The target is small ribosomal subunit protein uS10 from Mycoplasmopsis pulmonis.

Target sequence: MKKEKLAMKFKSFDHKLVDDAVKKVLILASKEKIDYSGPIPLPTKREIFTILRSVHVNKKSREQFERRTYKRFIVFNNPGPKFVEILKRTEMPAGVEVEFKVK

Starting minibinder: DEDDEEVVEIYLEKLEEYEEELEERVESSKKDGGDEKYNEYYSYRISTAKEEIKFVRDNIEFFTPEELKEFYKSVYRKVYQ

Computed backbone of the complex, before any changes:
Amino acid sequence: MKKEKLAMKFKSFDHKLVDDAVKKVLILASKEKIDYSGPIPLPTKREIFTILRSVHVNKKSREQFERRTYKRFIVFNNPGPKFVEILKRTEMPAGVEVEFKVK
Amino acid sequence: DEDDEEVVEIYLEKLEEYEEELEERVESSKKDGGDEKYNEYYSYRISTAKEEIKFVRDNIEFFTPEELKEFYKSVYRKVYQ
């Protein structure tokens, strides 16, 4: 019989938001006595945007903006349909994107 | 898709080899009797890397080849920063 795993990937531009979301989910997992592994930090995505600001065509004025996407990954072992429903109903902080995968 | 499976197997092998290398470095560091503060910092970084590598290996089905490549680079940097 195949073991079921539920993966949750959290993404946010704010590391506090992503960590708070992870903590909230882990509290729920502990209350339901669900076996899990992680959370681990996946590599932070770093994006650099360069914007030209010039009042004259030949004069270069540049600003760089950096955006970081923080990621966390948790896997639950054999969570059962009750826990999956709880997770789907759980409200995540605004600005946190969550992706679910089942294997 | 067949190429994706080959890339995944390549990075799984790289992670296993790196984990073995980290274990050897910890053992060698203990034998040298070096700076205690440096050894504690080094051991912490290595222990964290091994835990993350184990997580990825145990849950490889959830990782794309790109994610594995980025993860491998990330874990390497954590030890050598």
């Amino acid at each position: 019989m195949k073991k079921e795993k539920l993966a949750m990937k959290f993404k946010s531009f704010d590391h506090k938001l992503v960590d708070d979301a992870v903590k909230k989910v882990l509290i729920l997992a502990s209350k339901e006595k669900i076996d899990y592994s992680g959370p681990i930090p996946l590599p932070t995505k770093r994006e650099i945007f360069t914007i030209l600001r010039s009042v004259h065509v030949n004069k270069k004025s540049r600003e760089q903006f950096e955006r970081r996407t923080y990621k966390r990954f948790i896997v639950f072992n054999n969570p059962g349909p009750k826990f999956v429903e709880i997770l789907k109903r759980t409200e995540m902080p605004a600005g946190v994107e969550v992706e679910f995968k089942v294997k | 898709d067949e190429d994706d499976e080959e890339v995944v197997e390549i990075y799984l092998e790289k992670l296993e080899e790196y984990e073995e290398e980290l274990e050897e470095r910890v053992e060698s560091s203990k034998k040298d009797g070096g700076d205690e503060k440096y050894n504690e910092y080094y051991s912490y970084r290595i222990s964290t890397a091994k835990e993350e590598i184990k997580f990825v290996r145990d849950n490889i089905e959830f990782f794309t080849p790109e994610e594995l490549k980025e993860f491998y680079k990330s874990v390497y940097r954590k030890v050598y920063q």

Every structure and binding outcome described here was computed, not measured.

## Trial 1: P65G, Y80R

With P65G and Y80R in the binder's helix 3, predicted affinity rose. Neither position touched the target consistently before or after, so the contacts did not explain the gain. Both mutations were kept.

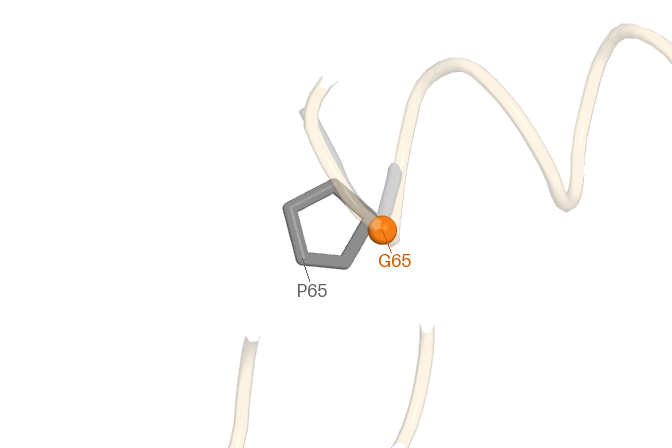
P65G, with no target residue near enough to draw; close-ups show old side chains gray, new ones orange and target residues blue. Each close-up shows one of several predicted models, with close polar atoms joined by dashes; the text follows the consensus of the predictions, so the two can differ.

## Trial 2: N59D, E61M, S74N

N59D and E61M in helix 2, with S74N in helix 3, were predicted to be very damaging and were dropped. The salt bridge to target K5 moved from binder position 61 to 59, replacing a neutral hydrogen bond, while N74 still touched target P43. A charge may be costly at 59, where packing against target V75 could shield it from water.

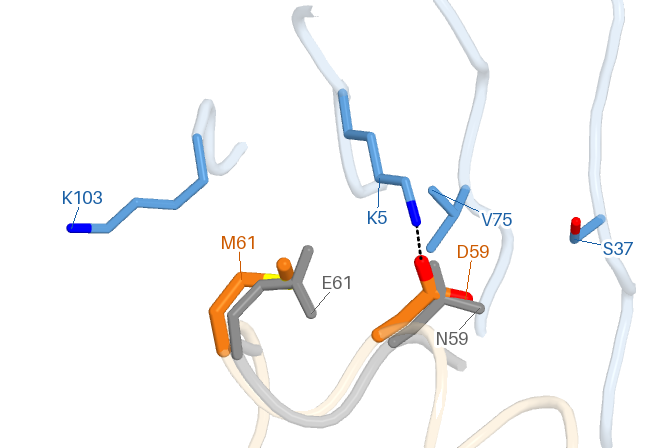
N59D and E61M beside target K5, S37, V75 and K103.

## Trial 3: E52N, F55Y, E61H

The modelled interface deteriorated with E52N, F55Y and E61H, all in helix 2. The tyrosine added hydrogen bonds to the target backbone at S37 and V75. However, N52 lost target P41 and only grazed I40, while target K5 lost its salt bridge and its hydrogen bond to the binder's D58 backbone. The losses apparently outweighed the gains, and the set was discarded.

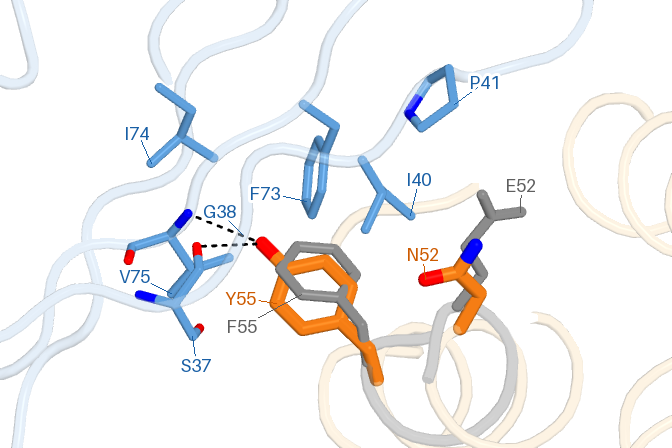
F55Y and E52N with target S37, I40, P41 and V75.

## Trial 4: N59Q, E61N, E67V

Combining N59Q and E61N with E67V in helix 3 made predicted affinity fall sharply, and none was retained. The binder could not be placed reliably, so its new contacts were unknown. Removing the glutamates that had paired with target K5 and K9 was one plausible cause.

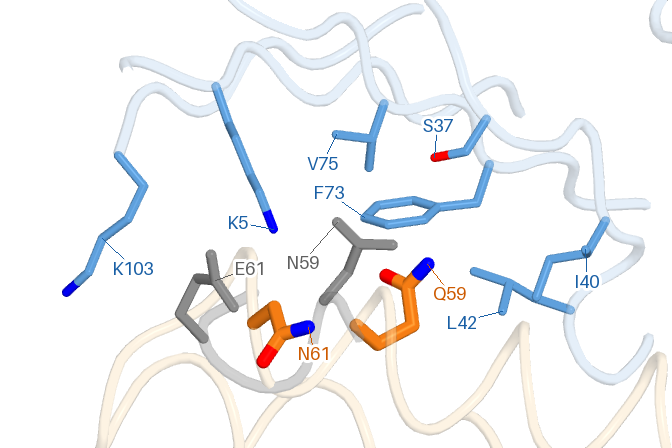
N59Q and E61N overlaid on the earlier pose, near target K5, V75 and K103.

## Trial 5: E61N, F62Y, E67Y

E61N, F62Y and E67Y were expected to hurt badly and were rejected. Again the acidic partners of target K5 and K9 were gone, and no trustworthy binding mode emerged. Binder F62, on helix 2, had lain against target A7, F73 and V75, a nonpolar patch that might also disfavor an added hydroxyl.

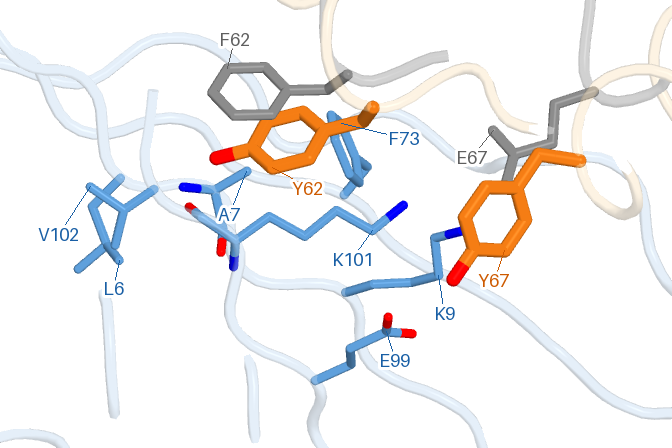
F62Y and E67Y superimposed on the earlier pose, with target A7, K9, F73 and K101.

## Trial 6: N59A, F63W

Pairing N59A with the loop mutation F63W had a strongly negative predicted effect, so neither was kept. The binder's placement was uncertain, leaving only the old contacts as clues. Alanine cannot reproduce the asparagine side chain's hydrogen bonding to target K5, and tryptophan may have been too bulky against target L42 and F73.

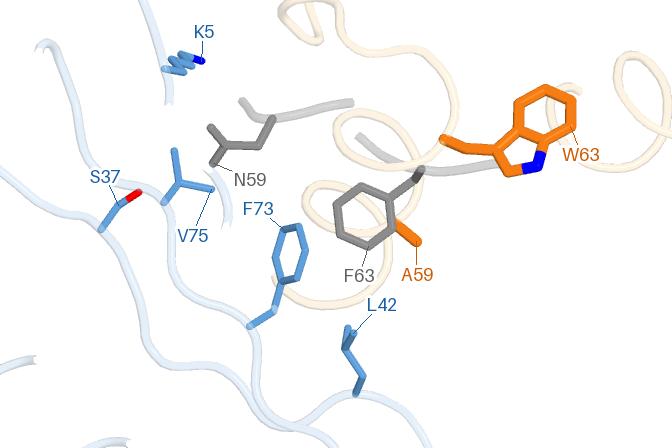
F63W and N59A laid onto the earlier pose, near target K5, L42 and F73.

## Trial 7: E9R, K50V, F55L

The modelled interface improved with E9R in helix 1 and K50V and F55L in helix 2. Binder positions 9 and 50 made no lasting target contact. The smaller L55 held target S37, I40 and F73 but gave up G38 and V75.

Elsewhere, binder N59 reached target F73, binder F71 reached target P43, and binder F62 lost target V75 but gained a backbone hydrogen bond to target K9. Less bulk at 55 may have let the binder settle differently, though that mutation was not isolated. This became the best design so far.

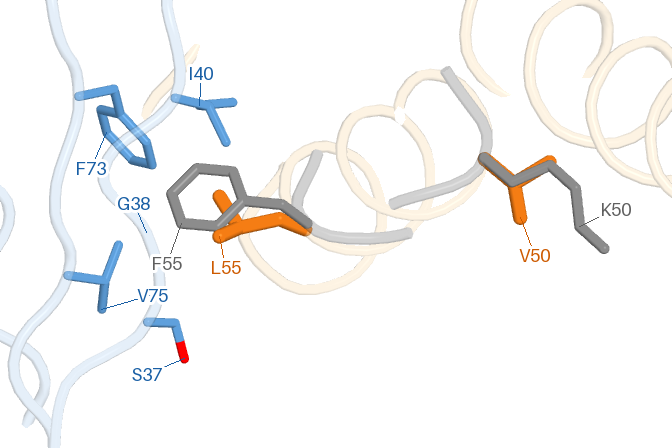
F55L and K50V with target S37, G38, I40, F73 and V75.

## Trial 8: S43V, L55I, E61M

S43V, L55I and E61M, all in helix 2, were predicted to be advantageous and were carried forward. Binder position 43 stayed out of the interface, and I55 kept leucine's partners. M61 still lay along target K103 but lost the backbone hydrogen bond to it and the salt bridge to target K5. That bridge therefore seemed dispensable here, casting suspicion on the other mutations in trials 2 to 5. The contacts offered no clear reason for the gain.

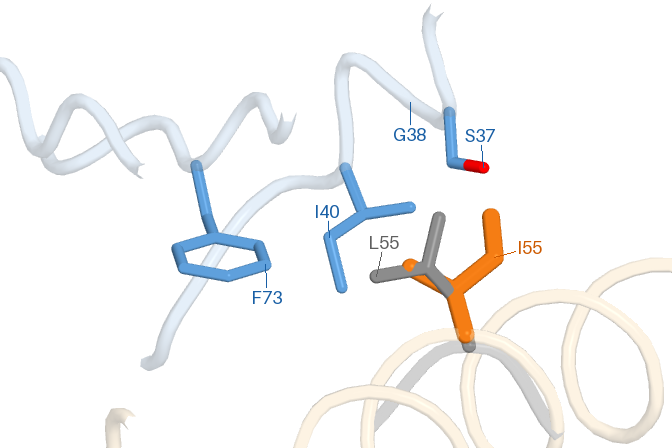
L55I against target S37, G38, I40 and F73.

## Trial 9: F62Q, F71Y

Predicted affinity fell steeply with F62Q and the helix 3 mutation F71Y, and both were dropped. Y71 stayed on target P43, but Q62 lost target K5 and K103, and the hydrogen bonds from binder D58 and N59 to K5 disappeared. A polar amide was probably a poor substitute for a ring nestled among nonpolar groups, including lysine carbon chains.

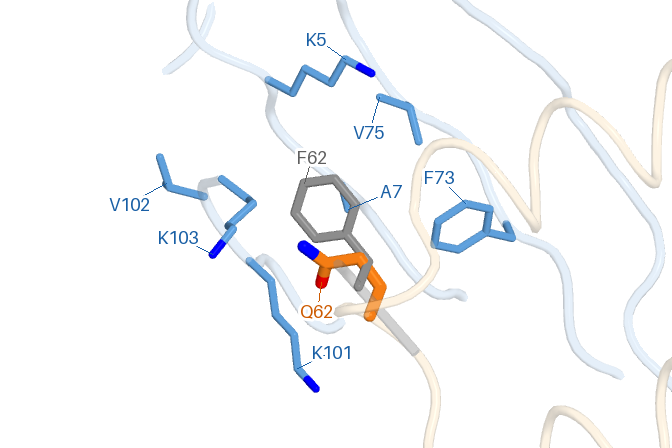
F62Q among target K5, A7, F73, K101 and K103.

## Trial 10: F62L, E67Q, F71Y

For F62L, E67Q and F71Y, the predicted effect was strongly negative, leaving the best design so far unchanged. L62 retained only target F73 and K101, suggesting that leucine was too small for the site. Neutral Q67 lost the salt bridge and scarcely reached target K9. Y71 still met target P43, but being shared with trial 9, it could have contributed to both losses.

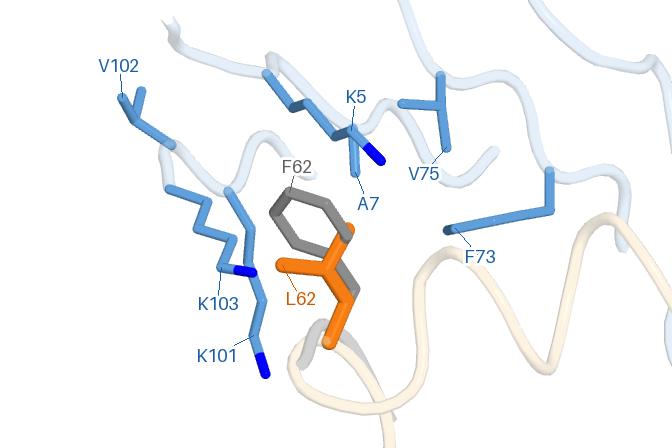
F62L with target K5, A7, F73, K101 and K103.

## Trial 11: M61S, F62W

Under M61S and F62W, the modelled interface deteriorated severely, and the pair was discarded. The short serine only brushed target K103. W62 kept most of phenylalanine's contacts but lost target K5. Weaker packing along these lysines may have been responsible, and the larger ring did not appear to compensate.

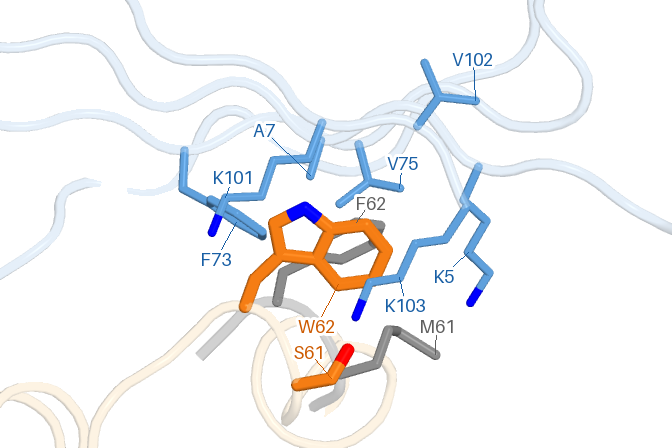
F62W and M61S near target K5, A7, F73 and K103.

## Trial 12: E52A, D58G

The helix 2 mutations E52A and D58G were predicted to be tolerated, roughly matching the best design so far without replacing it. A52 kept target I40 while losing P41. G58 preserved the hydrogen bond to target K5, which used the binder's backbone and so presumably needed no side chain.

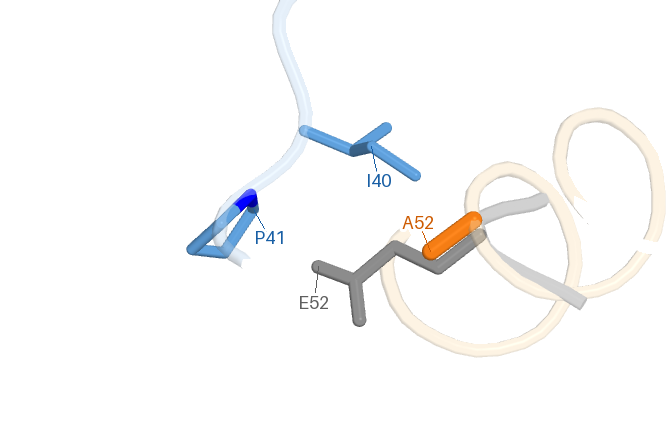
E52A beside target I40 and P41.

## Trial 13: D58K, E70D

D58K, together with E70D in helix 3, left predicted affinity essentially unchanged, and neither was adopted. The backbone hydrogen bond to target K5 survived even a charge reversal at binder position 58. D70 rested more fully on target P43, without evident benefit.

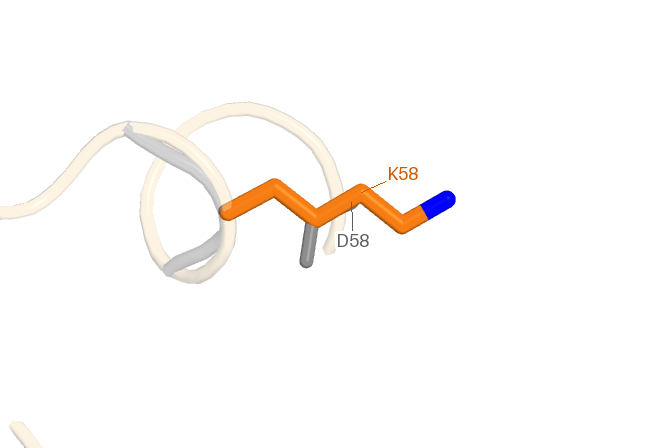
D58K, with no target residue close enough to show.

## Trial 14: I55L, E70K, F71L

I55L, E70K and F71L were expected to hurt greatly and were not kept. L55 had the same partners as isoleucine, and K70 and L71 both touched target P43, but binder N59 lost target F73. Since leucine had served at 55 in trial 7, the charge reversal at 70 or the missing ring at 71 seemed likelier causes.

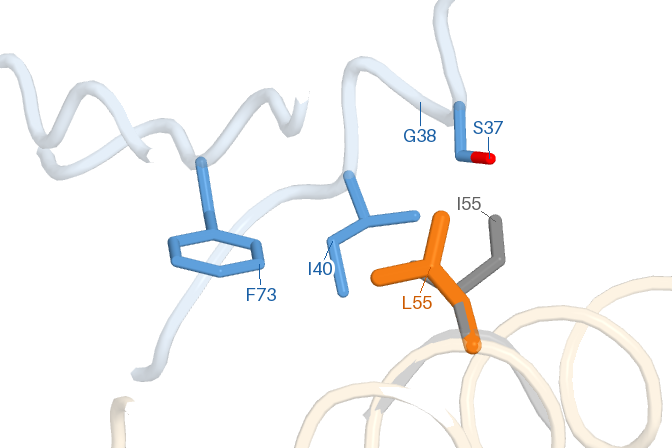
I55L facing target S37, G38, I40 and F73.

## Trial 15: E52D, E70D, F71M

The predicted effect of E52D, E70D and F71M was negative, so they were set aside. D52 lost target P41, and M71 reached target L42 as well as P43. Meanwhile, binder F63 lost L42, and binder I55 and N59 lost target F73. E70D and a shorter residue at 52 had appeared in tolerated variants, so the flexible methionine may have unsettled the packing.

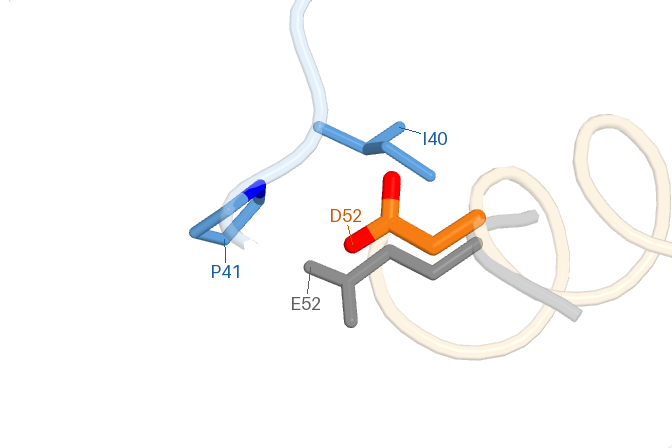
E52D next to target I40 and P41.

## Trial 16: I55V, N59R, S74V

Together, I55V, N59R and S74V were predicted to be highly damaging and were rejected. No dependable arrangement of the complex was found. A long, positive arginine could fit poorly where asparagine had sat against target F73 and V75, and might repel target K5, though the valines could also have mattered.

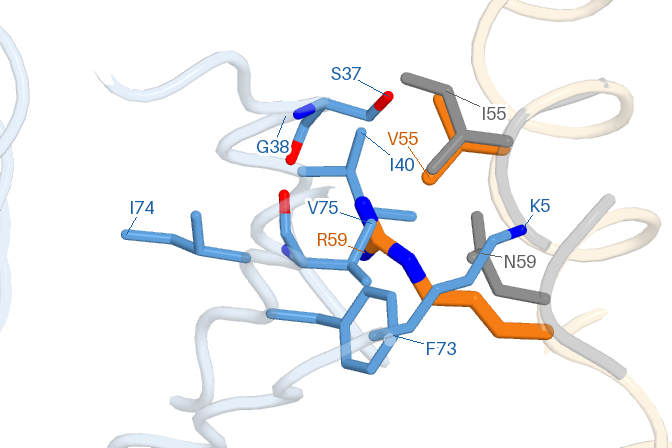
N59R and I55V overlaid on the earlier pose, with target K5, I40, F73 and V75.

## Trial 17: D58S, F63V, E70F

With D58S, F63V and E70F, predicted affinity fell far below that of the best design so far. V63 no longer reached target L42, and S58 lost the backbone hydrogen bond to target K5. Binder E52 and I55 also lost target P41 and F73, respectively. Shrinking the loop residue may have shifted the binder, a cost that F70 lying on target P43 did not offset.

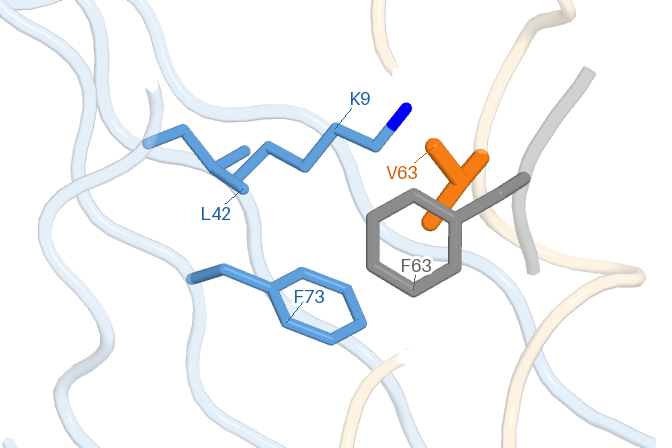
F63V near target K9, L42 and F73.

## What the predictions favor

The overall best design came from trial 8 and carried E9R, S43V, K50V, F55I, E61M, P65G and Y80R. Its interface was confidently modelled, with predicted affinity far above that of the start.

Final sequence: DEDDEEVVRIYLEKLEEYEEELEERVESSKKDGGDEKYNEYYVYRISTAVEEIKIVRDNIMFFTGEELKEFYKSVYRKVRQ

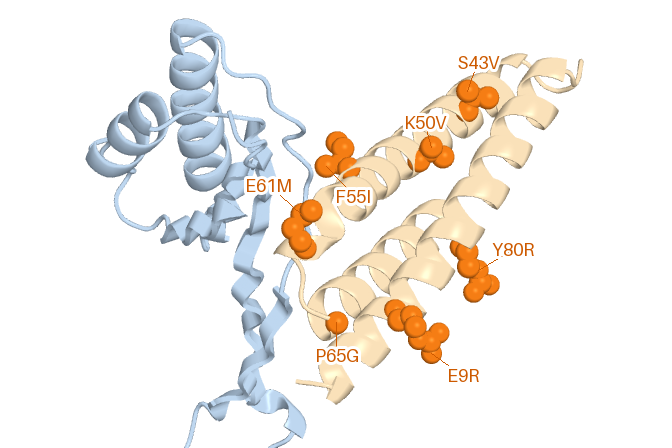
The final complex, with the target pale blue, the binder pale orange and mutated side chains as orange spheres.

The predictions favor well-sized nonpolar side chains around target F73. On the binder, that means phenylalanine at 62 against target A7 and the nearby lysines, phenylalanine at 63 against target L42, and isoleucine or leucine at 55 against target I40. Phenylalanine at 71 covers target P43, and methionine at 61 lies along target K103. The favored polar contacts are a small neutral amide, binder N59, with target K5, and an acid, binder E67, with target K9.

Binder positions 52 and 58 appear more forgiving. The changes to avoid are replacing the rings at 62, 63 or 71, charging or resizing N59, and neutralizing E67. Every trial combined mutations, so these preferences for individual positions remain inferences.